# Mutating a minibinder against an Acinetobacter DUF4303 domain-containing protein

The starting design is a 63-residue minibinder that lays two helices against its target, a DUF4303 domain-containing protein from Acinetobacter. All structures and binding changes here are computed predictions, unconfirmed by measurement.

Target: MKVIELQLELKKRLLRACHQHLEFLKSDLSGKTLSSYTFLCCDGFRNIGIASCTTEKIEELKSKNNTPAYFRELDISEWDYFNTYYETFSSVDEFIDELYLVFYDGYLEDVNLDGFSTDELWGFISNFFELTFLEVFEKLEKLNFFNTFVFNNDVFKGIQLSDPDIHMKAAIERISVVLNNHSWHMKLLANRE

Starting design: SKEELLQAIVEYYEEQSAQVYDELFDALDAGDDELADEKYEELLKLAEAQNKQIEAAIKAFDQ

The predicted pose of the binder on its target:
Amino acid sequence: MKVIELQLELKKRLLRACHQHLEFLKSDLSGKTLSSYTFLCCDGFRNIGIASCTTEKIEELKSKNNTPAYFRELDISEWDYFNTYYETFSSVDEFIDELYLVFYDGYLEDVNLDGFSTDELWGFISNFFELTFLEVFEKLEKLNFFNTFVFNNDVFKGIQLSDPDIHMKAAIERISVVLNNHSWHMKLLANRE
Amino acid sequence: SKEELLQAIVEYYEEQSAQVYDELFDALDAGDDELADEKYEELLKLAEAQNKQIEAAIKAFDQ
Repeated sequence: MKVIELQLELKKRLLRACHQHLEFLKSDLSGKTLSSYTFLCCDGFRNIGIASCTTEKIEELKSKNNTPAYFRELDISEWDYFNTYYETFSSVDEFIDELYLVFYDGYLEDVNLDGFSTDELWGFISNFFELTFLEVFEKLEKLNFFNTFVFNNDVFKGIQLSDPDIHMKAAIERISVVLNNHSWHMKLLANRE
Repeated sequence: SKEELLQAIVEYYEEQSAQVYDELFDALDAGDDELADEKYEELLKLAEAQNKQIEAAIKAFDQ
């Protein structure tokens, strides 16, 4: 198996999962719009679900800001939809488990991972997922996934973890600078300081 | 109203896209990459058409 074939399969499963997830989420919105839609995951990009938040809640959180360097609207623990309908991502999670078997104990035709240091292997894994997520968000954007009455303008996108380590923080920031407008990205960076 | 027209456009294109999404995921499940690419192109054309109608509606109400 080649790396690109694994990335294509992950992309396909993610696109299907996002489409299915939004169909379920729409039933809860009752005319409200979303201002955020992010992949919520654990370390190593495992156990993917969605963290998302309504425009109404984002504005409420903004009104509670009391420290210039902290933006409550990016505190995912306060978001409306924290990992709801995660079962729509079960096929994605199963494939990620298979990916890790390949990365640690398997065979790839186009790269020899056996010679990698721990840091080199993590760099490879992070790049694998980051490129795949960026492509998924790009395709969703081109298909007007985010440009509907379900979403407000200027939707916050990317990945989120509850307690990211230094490597995951860097991955979050690298994805955000590509996907988000300047205002959202600067708030994300400010919260990391 | 402007909001009613924009909502109607969005709903129309969501409706037009729904069958194409089903066909896309069926093609992906079958491993038919050529058909899947065709369905992606159909969805992109629908998205472009929607964007043009949204733009035209906004211009009509802003004049």

The binder's first helix runs from target Phe149 past His19 to Lys12, with binder Glu14 and Asp29 forming salt bridges to target Lys26 and Arg16. The second helix lies along target Lys139, Lys142, Leu143 and Asn144. Each variant mutates the best binder so far, called the parent, and is compared with it.

1. Problem: Binder Tyr21 rests against target His19. Is the predicted effect of Y21K on affinity enhancing, neutral or detrimental? Solution: Strongly detrimental. No reliable bound structure emerges, probably because a flexible, charged lysine cannot replace the ring's packing.

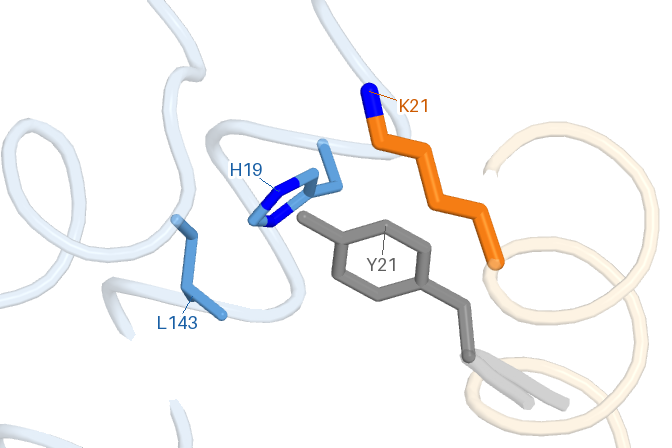
Y21K, with the old side chain gray, the new one orange, and target His19 and Leu143 blue. The close-ups each come from a single predicted structure, whose polar contacts are dashed; some don't hold up in repeat predictions, and the text doesn't count them.

2. Problem: Binder Tyr40 contacts target Leu15, Lys139 and Leu143. True or false: with Y40R, predicted binding falls below the parent's. Solution: True, far below. The binder cannot be placed confidently; arginine likely suits neither the leucines nor the positive lysine.

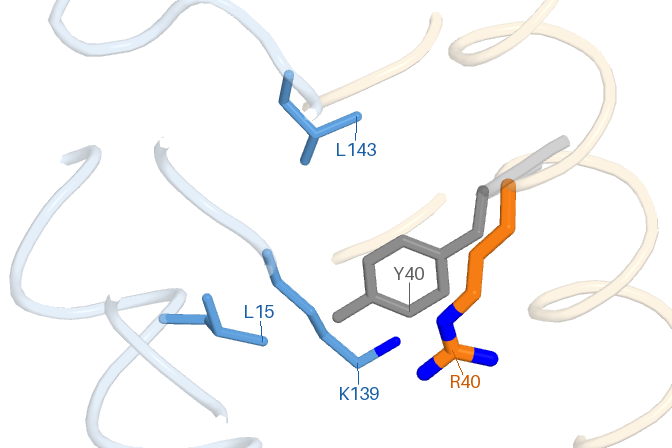
Y40R laid onto the parent's pose, with target Leu15, Lys139 and Leu143.

3. Problem: Binder Gln7 touches target Phe149, and binder Tyr21 touches target His19. Could you check whether Q7R/Y21F gives the target a stronger predicted partner? Solution: Yes, and it becomes the parent. Arg7 keeps the Phe149 contact, while Phe21 reaches target Leu143 as well as His19. Dropping the hydroxyl may suit the nonpolar leucine, though this variant cannot separate the two mutations.

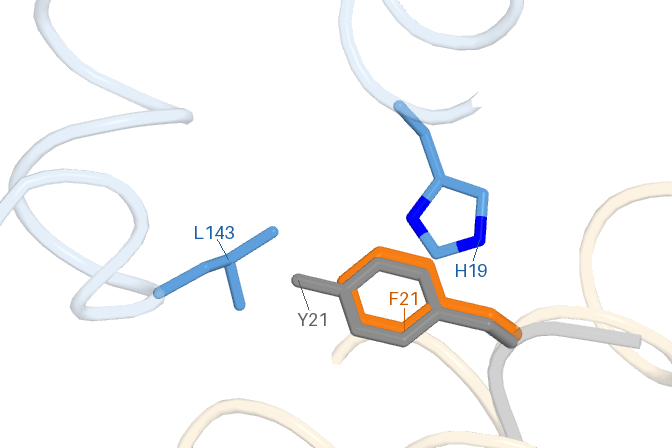
Y21F with target His19 and Leu143.

4. Problem: Binder Gln50 hydrogen-bonds to target Asn144. Classify Q50A for predicted affinity: enhancing, neutral or detrimental? Solution: Strongly detrimental. The docking becomes uncertain, plausibly because alanine has neither the reach nor the polar group for that bond.

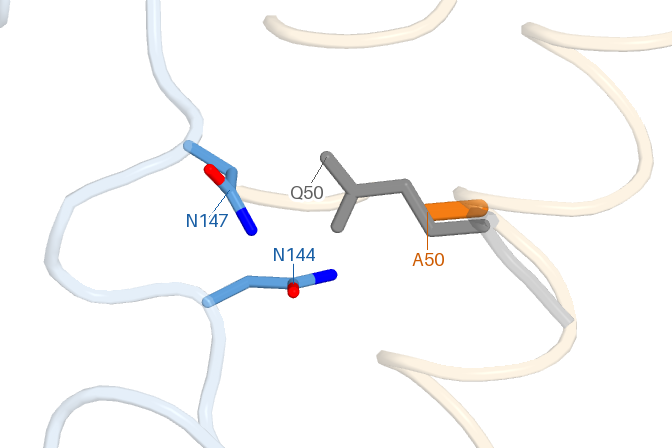
Q50A with target Asn144 and Asn147.

5. Problem: Binder Leu6 grazes target Phe149, and binder Arg7 leans on it. True or false: L6F/R7A weakens predicted binding. Solution: True, greatly. Phe6 still grazes that ring and Ala7 still contacts it, so the contacts explain little, and neither mutation can be singled out.

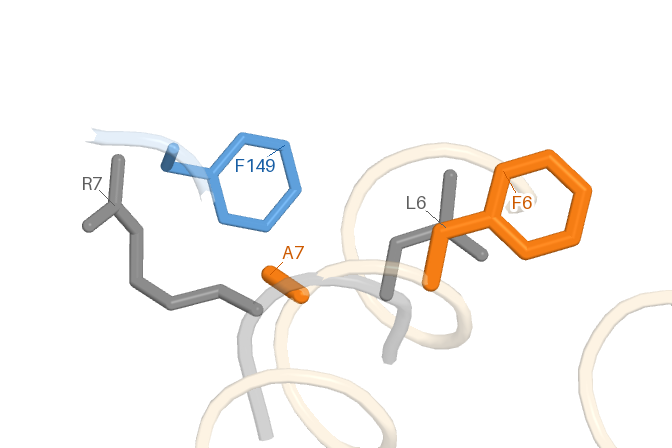
L6F/R7A with target Phe149.

6. Problem: Binder Phe21 sits against target His19 and Leu143. Does F21H make a stronger predicted partner? Solution: No, a much weaker one, without a dependable bound position. A ring alone seems insufficient when it is smaller and more polar.

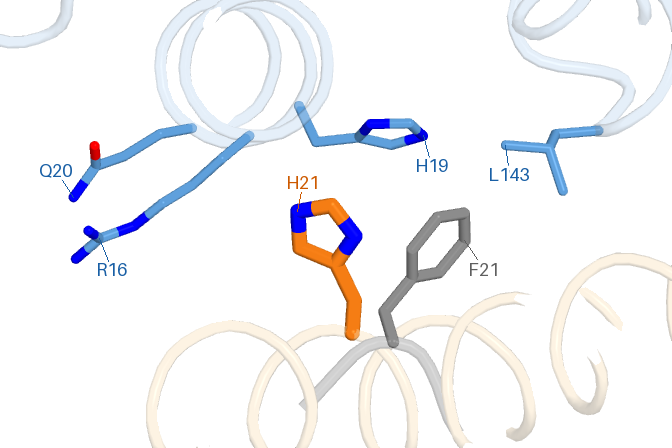
F21H with target Arg16, His19, Gln20 and Leu143.

7. Problem: Binder Gln50 hydrogen-bonds to target Asn144. Is Q50E expected to be enhancing, neutral or detrimental for affinity? Solution: Enhancing, and it is carried forward. Glu50 bonds to both target Asn144 and Asn147, suggesting that a carboxylate is a good acceptor for these amides. Binder Arg7 and Val10 leave target Phe149, while binder Leu6 and Val10 gain target Phe151, and Val10 also meets Asn147.

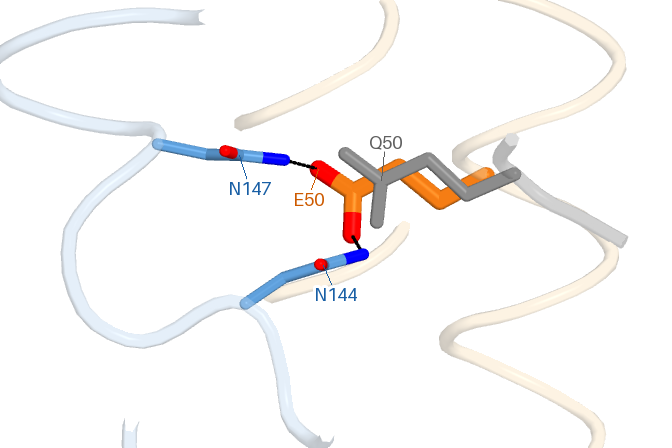
Q50E with target Asn144 and Asn147.

8. Problem: Binder Ala47 nestles against target Leu143 and makes a backbone hydrogen bond with target Asn144. True or false: A47N lowers predicted affinity. Solution: True, sharply. No convincing complex forms, perhaps because this close approach leaves no room for a larger, polar side chain.

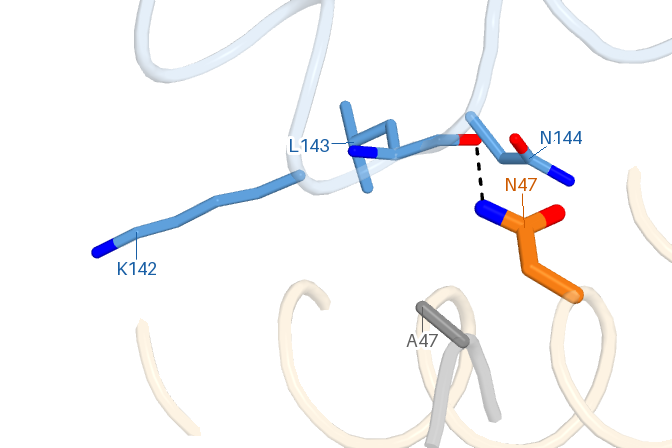
A47N with target Lys142, Leu143 and Asn144.

9. Problem: Binder Arg7 now hydrogen-bonds to the backbone of target Gly31, and binder Leu44 contacts target Lys142 and Leu143. Could you check whether R7H/L44F makes a stronger predicted partner? Solution: No, a far weaker one. His7 finds no lasting contact, while Phe44 keeps the leucine's neighbors. The lost bond, the added bulk or both could be responsible.

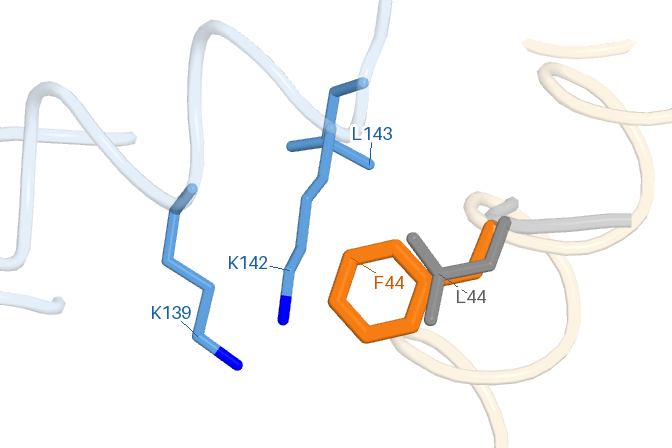
L44F with target Lys139, Lys142 and Leu143.

10. Problem: Binder Tyr40 lies against target Lys139 and Leu143. Classify Y40A for predicted affinity: enhancing, neutral or detrimental? Solution: Strongly detrimental. The binder's placement becomes unreliable, presumably because a methyl group cannot cover the surface that the ring does.

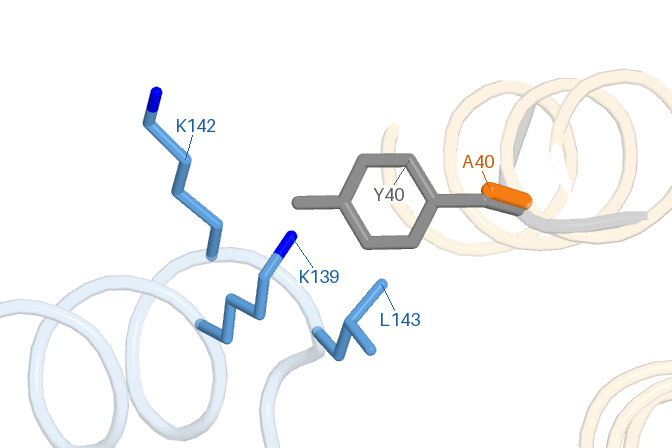
Y40A laid onto the parent's pose, with target Lys139, Lys142 and Leu143.

11. Problem: Binder Asp29 forms a salt bridge with target Arg16. True or false: with D29I, the binder is predicted to bind less well. Solution: True, far less well. No trustworthy arrangement appears, probably because isoleucine leaves the arginine without its countercharge.

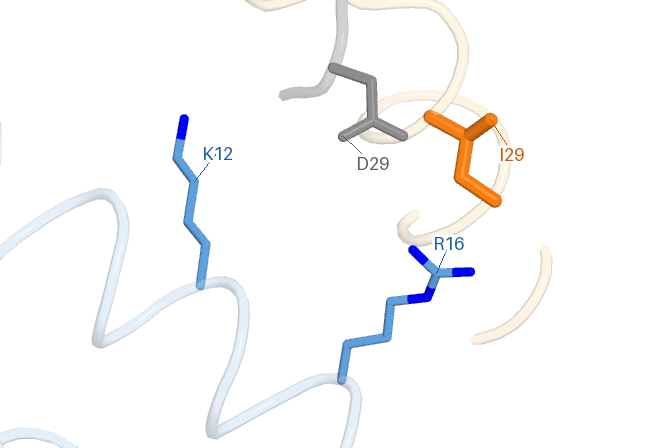
D29I with target Lys12 and Arg16.

12. Problem: Binder Glu50 hydrogen-bonds to target Asn144 and Asn147. Does E50T give the target a stronger predicted partner? Solution: No, a much weaker one. Thr50 only brushes Asn144 and seems too short to make those bonds. Binder Val10 trades target Asn147 and Phe151 for Thr148, and a new bond from binder Tyr13 to the backbone of target Leu143 does not compensate.

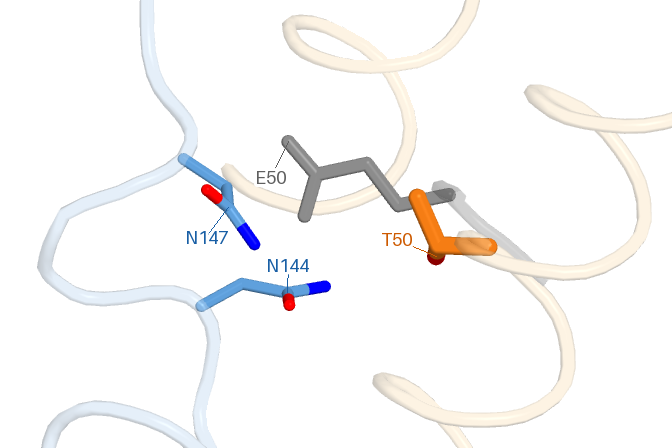
E50T with target Asn144 and Asn147.

13. Problem: Binder Arg7 bonds to the backbone of target Gly31. Is R7H alone enhancing, neutral or detrimental for predicted affinity? Solution: Detrimental. The binder shifts: its His7 and Val10 settle on target Phe149, its Asp33 pairs with target Lys12, and its first helix loses packing against target Asn147 and Phe151. Histidine may lack arginine's reach. The larger loss in variant 9 suggests that L44F adds harm there.

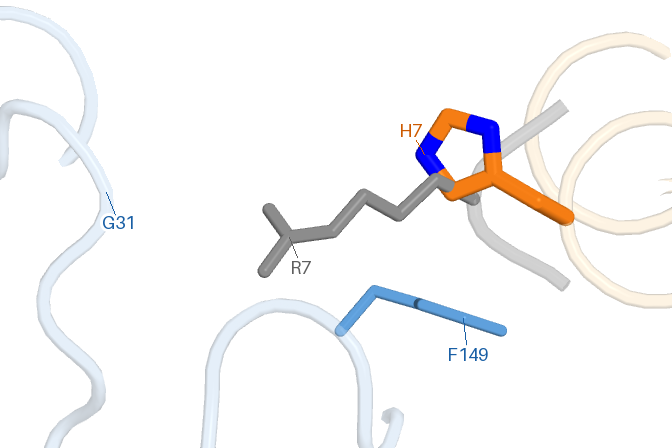
R7H with target Gly31 and Phe149.

14. Problem: Binder Leu28 rests against target Lys12. True or false: L28E weakens predicted binding. Solution: False; predicted binding improves, and this becomes the parent. Glu28 still lies against the lysine, so opposite charges may help, although no salt bridge is seen. The gain comes despite binder Phe21 losing target Phe145, and binder Phe25 losing target Leu15 and a backbone bond with target Arg16.

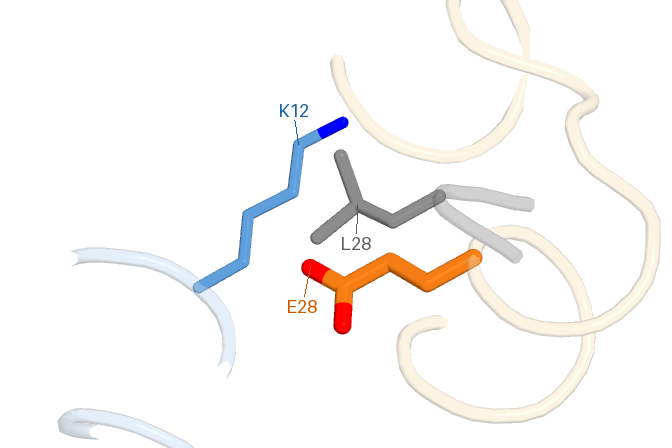
L28E with target Lys12.

15. Problem: Binder Tyr40 now contacts target Leu143. Could you check whether Y40F makes a stronger predicted partner? Solution: No, a roughly equivalent one, so the parent stays. Phe40 touches target Lys139 and Leu143, suggesting that the ring matters and the hydroxyl is dispensable.

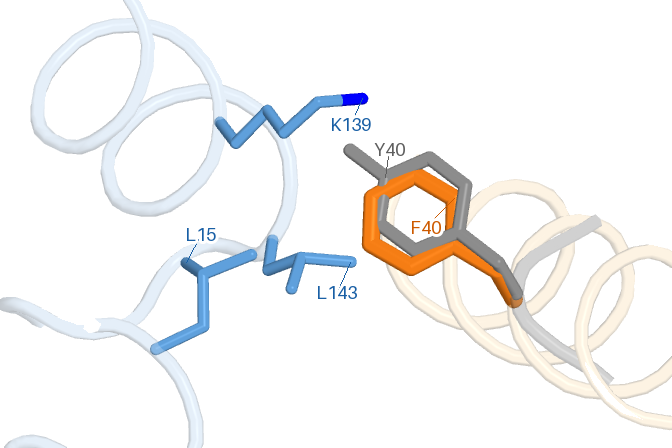
Y40F with target Leu15, Lys139 and Leu143.

16. Problem: In this parent, binder Glu50 hydrogen-bonds to target Asn144. Classify E50F for predicted affinity: enhancing, neutral or detrimental? Solution: Detrimental. Phe50 and binder Tyr13 press against Asn144, Tyr13 bonds to the backbone of target Leu143, and binder Glu14 loses its salt bridge to target Lys26. Packing apparently cannot fully replace the polar contacts.

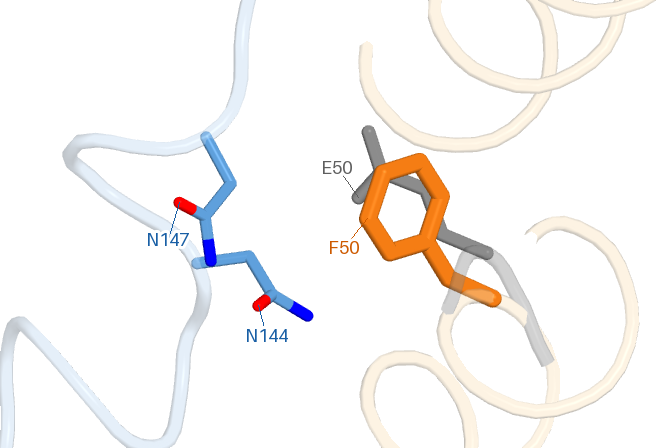
E50F with target Asn144 and Asn147.

17. Problem: Binder Phe21 contacts target His19 and Leu143. True or false: the reversion F21Y reduces predicted affinity. Solution: True, by a wide margin, and no bound position is convincing. The hydroxyl may be unwelcome beside the leucine. Since the starting design docks with tyrosine here, the penalty probably depends on the other mutations.

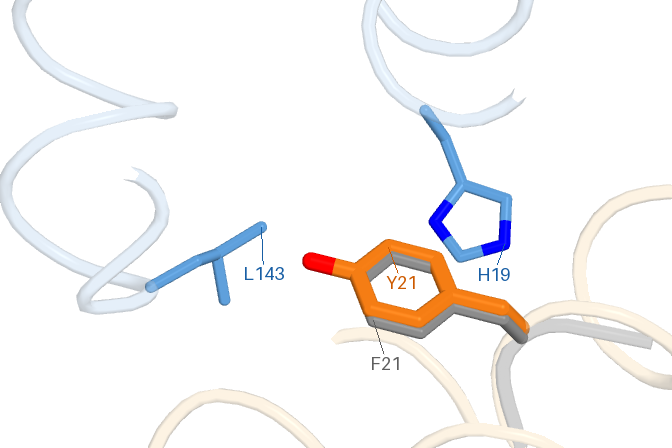
F21Y laid onto the parent's pose, with target His19 and Leu143.

18. Problem: Binder Ile54 only skims target Asn147. Does I54N make a stronger predicted partner? Solution: No, about an equal one, and it is not kept. Asn54 meets target Phe151 and binder Val10 gains target Val150, but these added contacts seem to bring no net benefit.

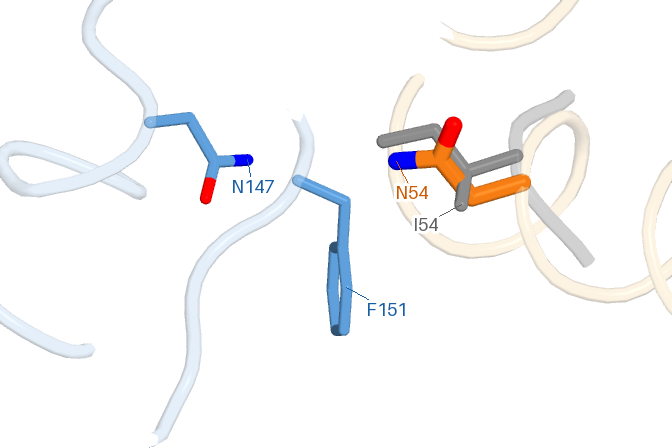
I54N with target Asn147 and Phe151.

The best design is variant 14, which carries Q7R/Y21F/L28E/Q50E. It has a confidently modelled interface and is predicted to bind far better than the starting design.

Final design: SKEELLRAIVEYYEEQSAQVFDELFDAEDAGDDELADEKYEELLKLAEAENKQIEAAIKAFDQ

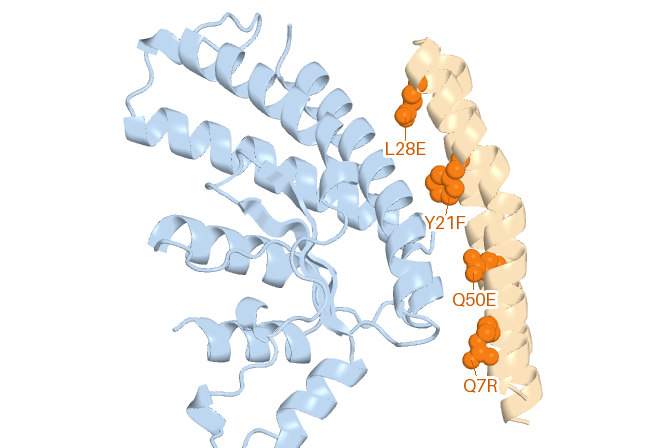
The final complex, with the target pale blue, the binder pale orange and the side chains changed from the start as orange spheres.

The predictions favor a nonpolar center around target His19 and Leu143. On the binder, that means phenylalanine at 21, tyrosine or phenylalanine at 40, a small alanine at 47 and probably leucine at 44. Binder Phe25 also covers target Arg16 and His19, and binder Val10 meets target Thr148, though neither is tested by mutation.

Around that center, they favor acidic binder residues: Glu28 beside target Lys12, Asp29 paired with target Arg16, and Glu50 bonded to target Asn144. Binder Glu14 and Asn51, also untested, add polar links to target Lys26 and Asn144. Arginine does better than histidine at binder position 7, although the final contacts do not show why.

The changes to avoid in the binder are lysine, histidine or a return to tyrosine at 21, loss of the ring at 40, asparagine at 47, a nonpolar replacement for Asp29, and a short or nonpolar side chain at 50.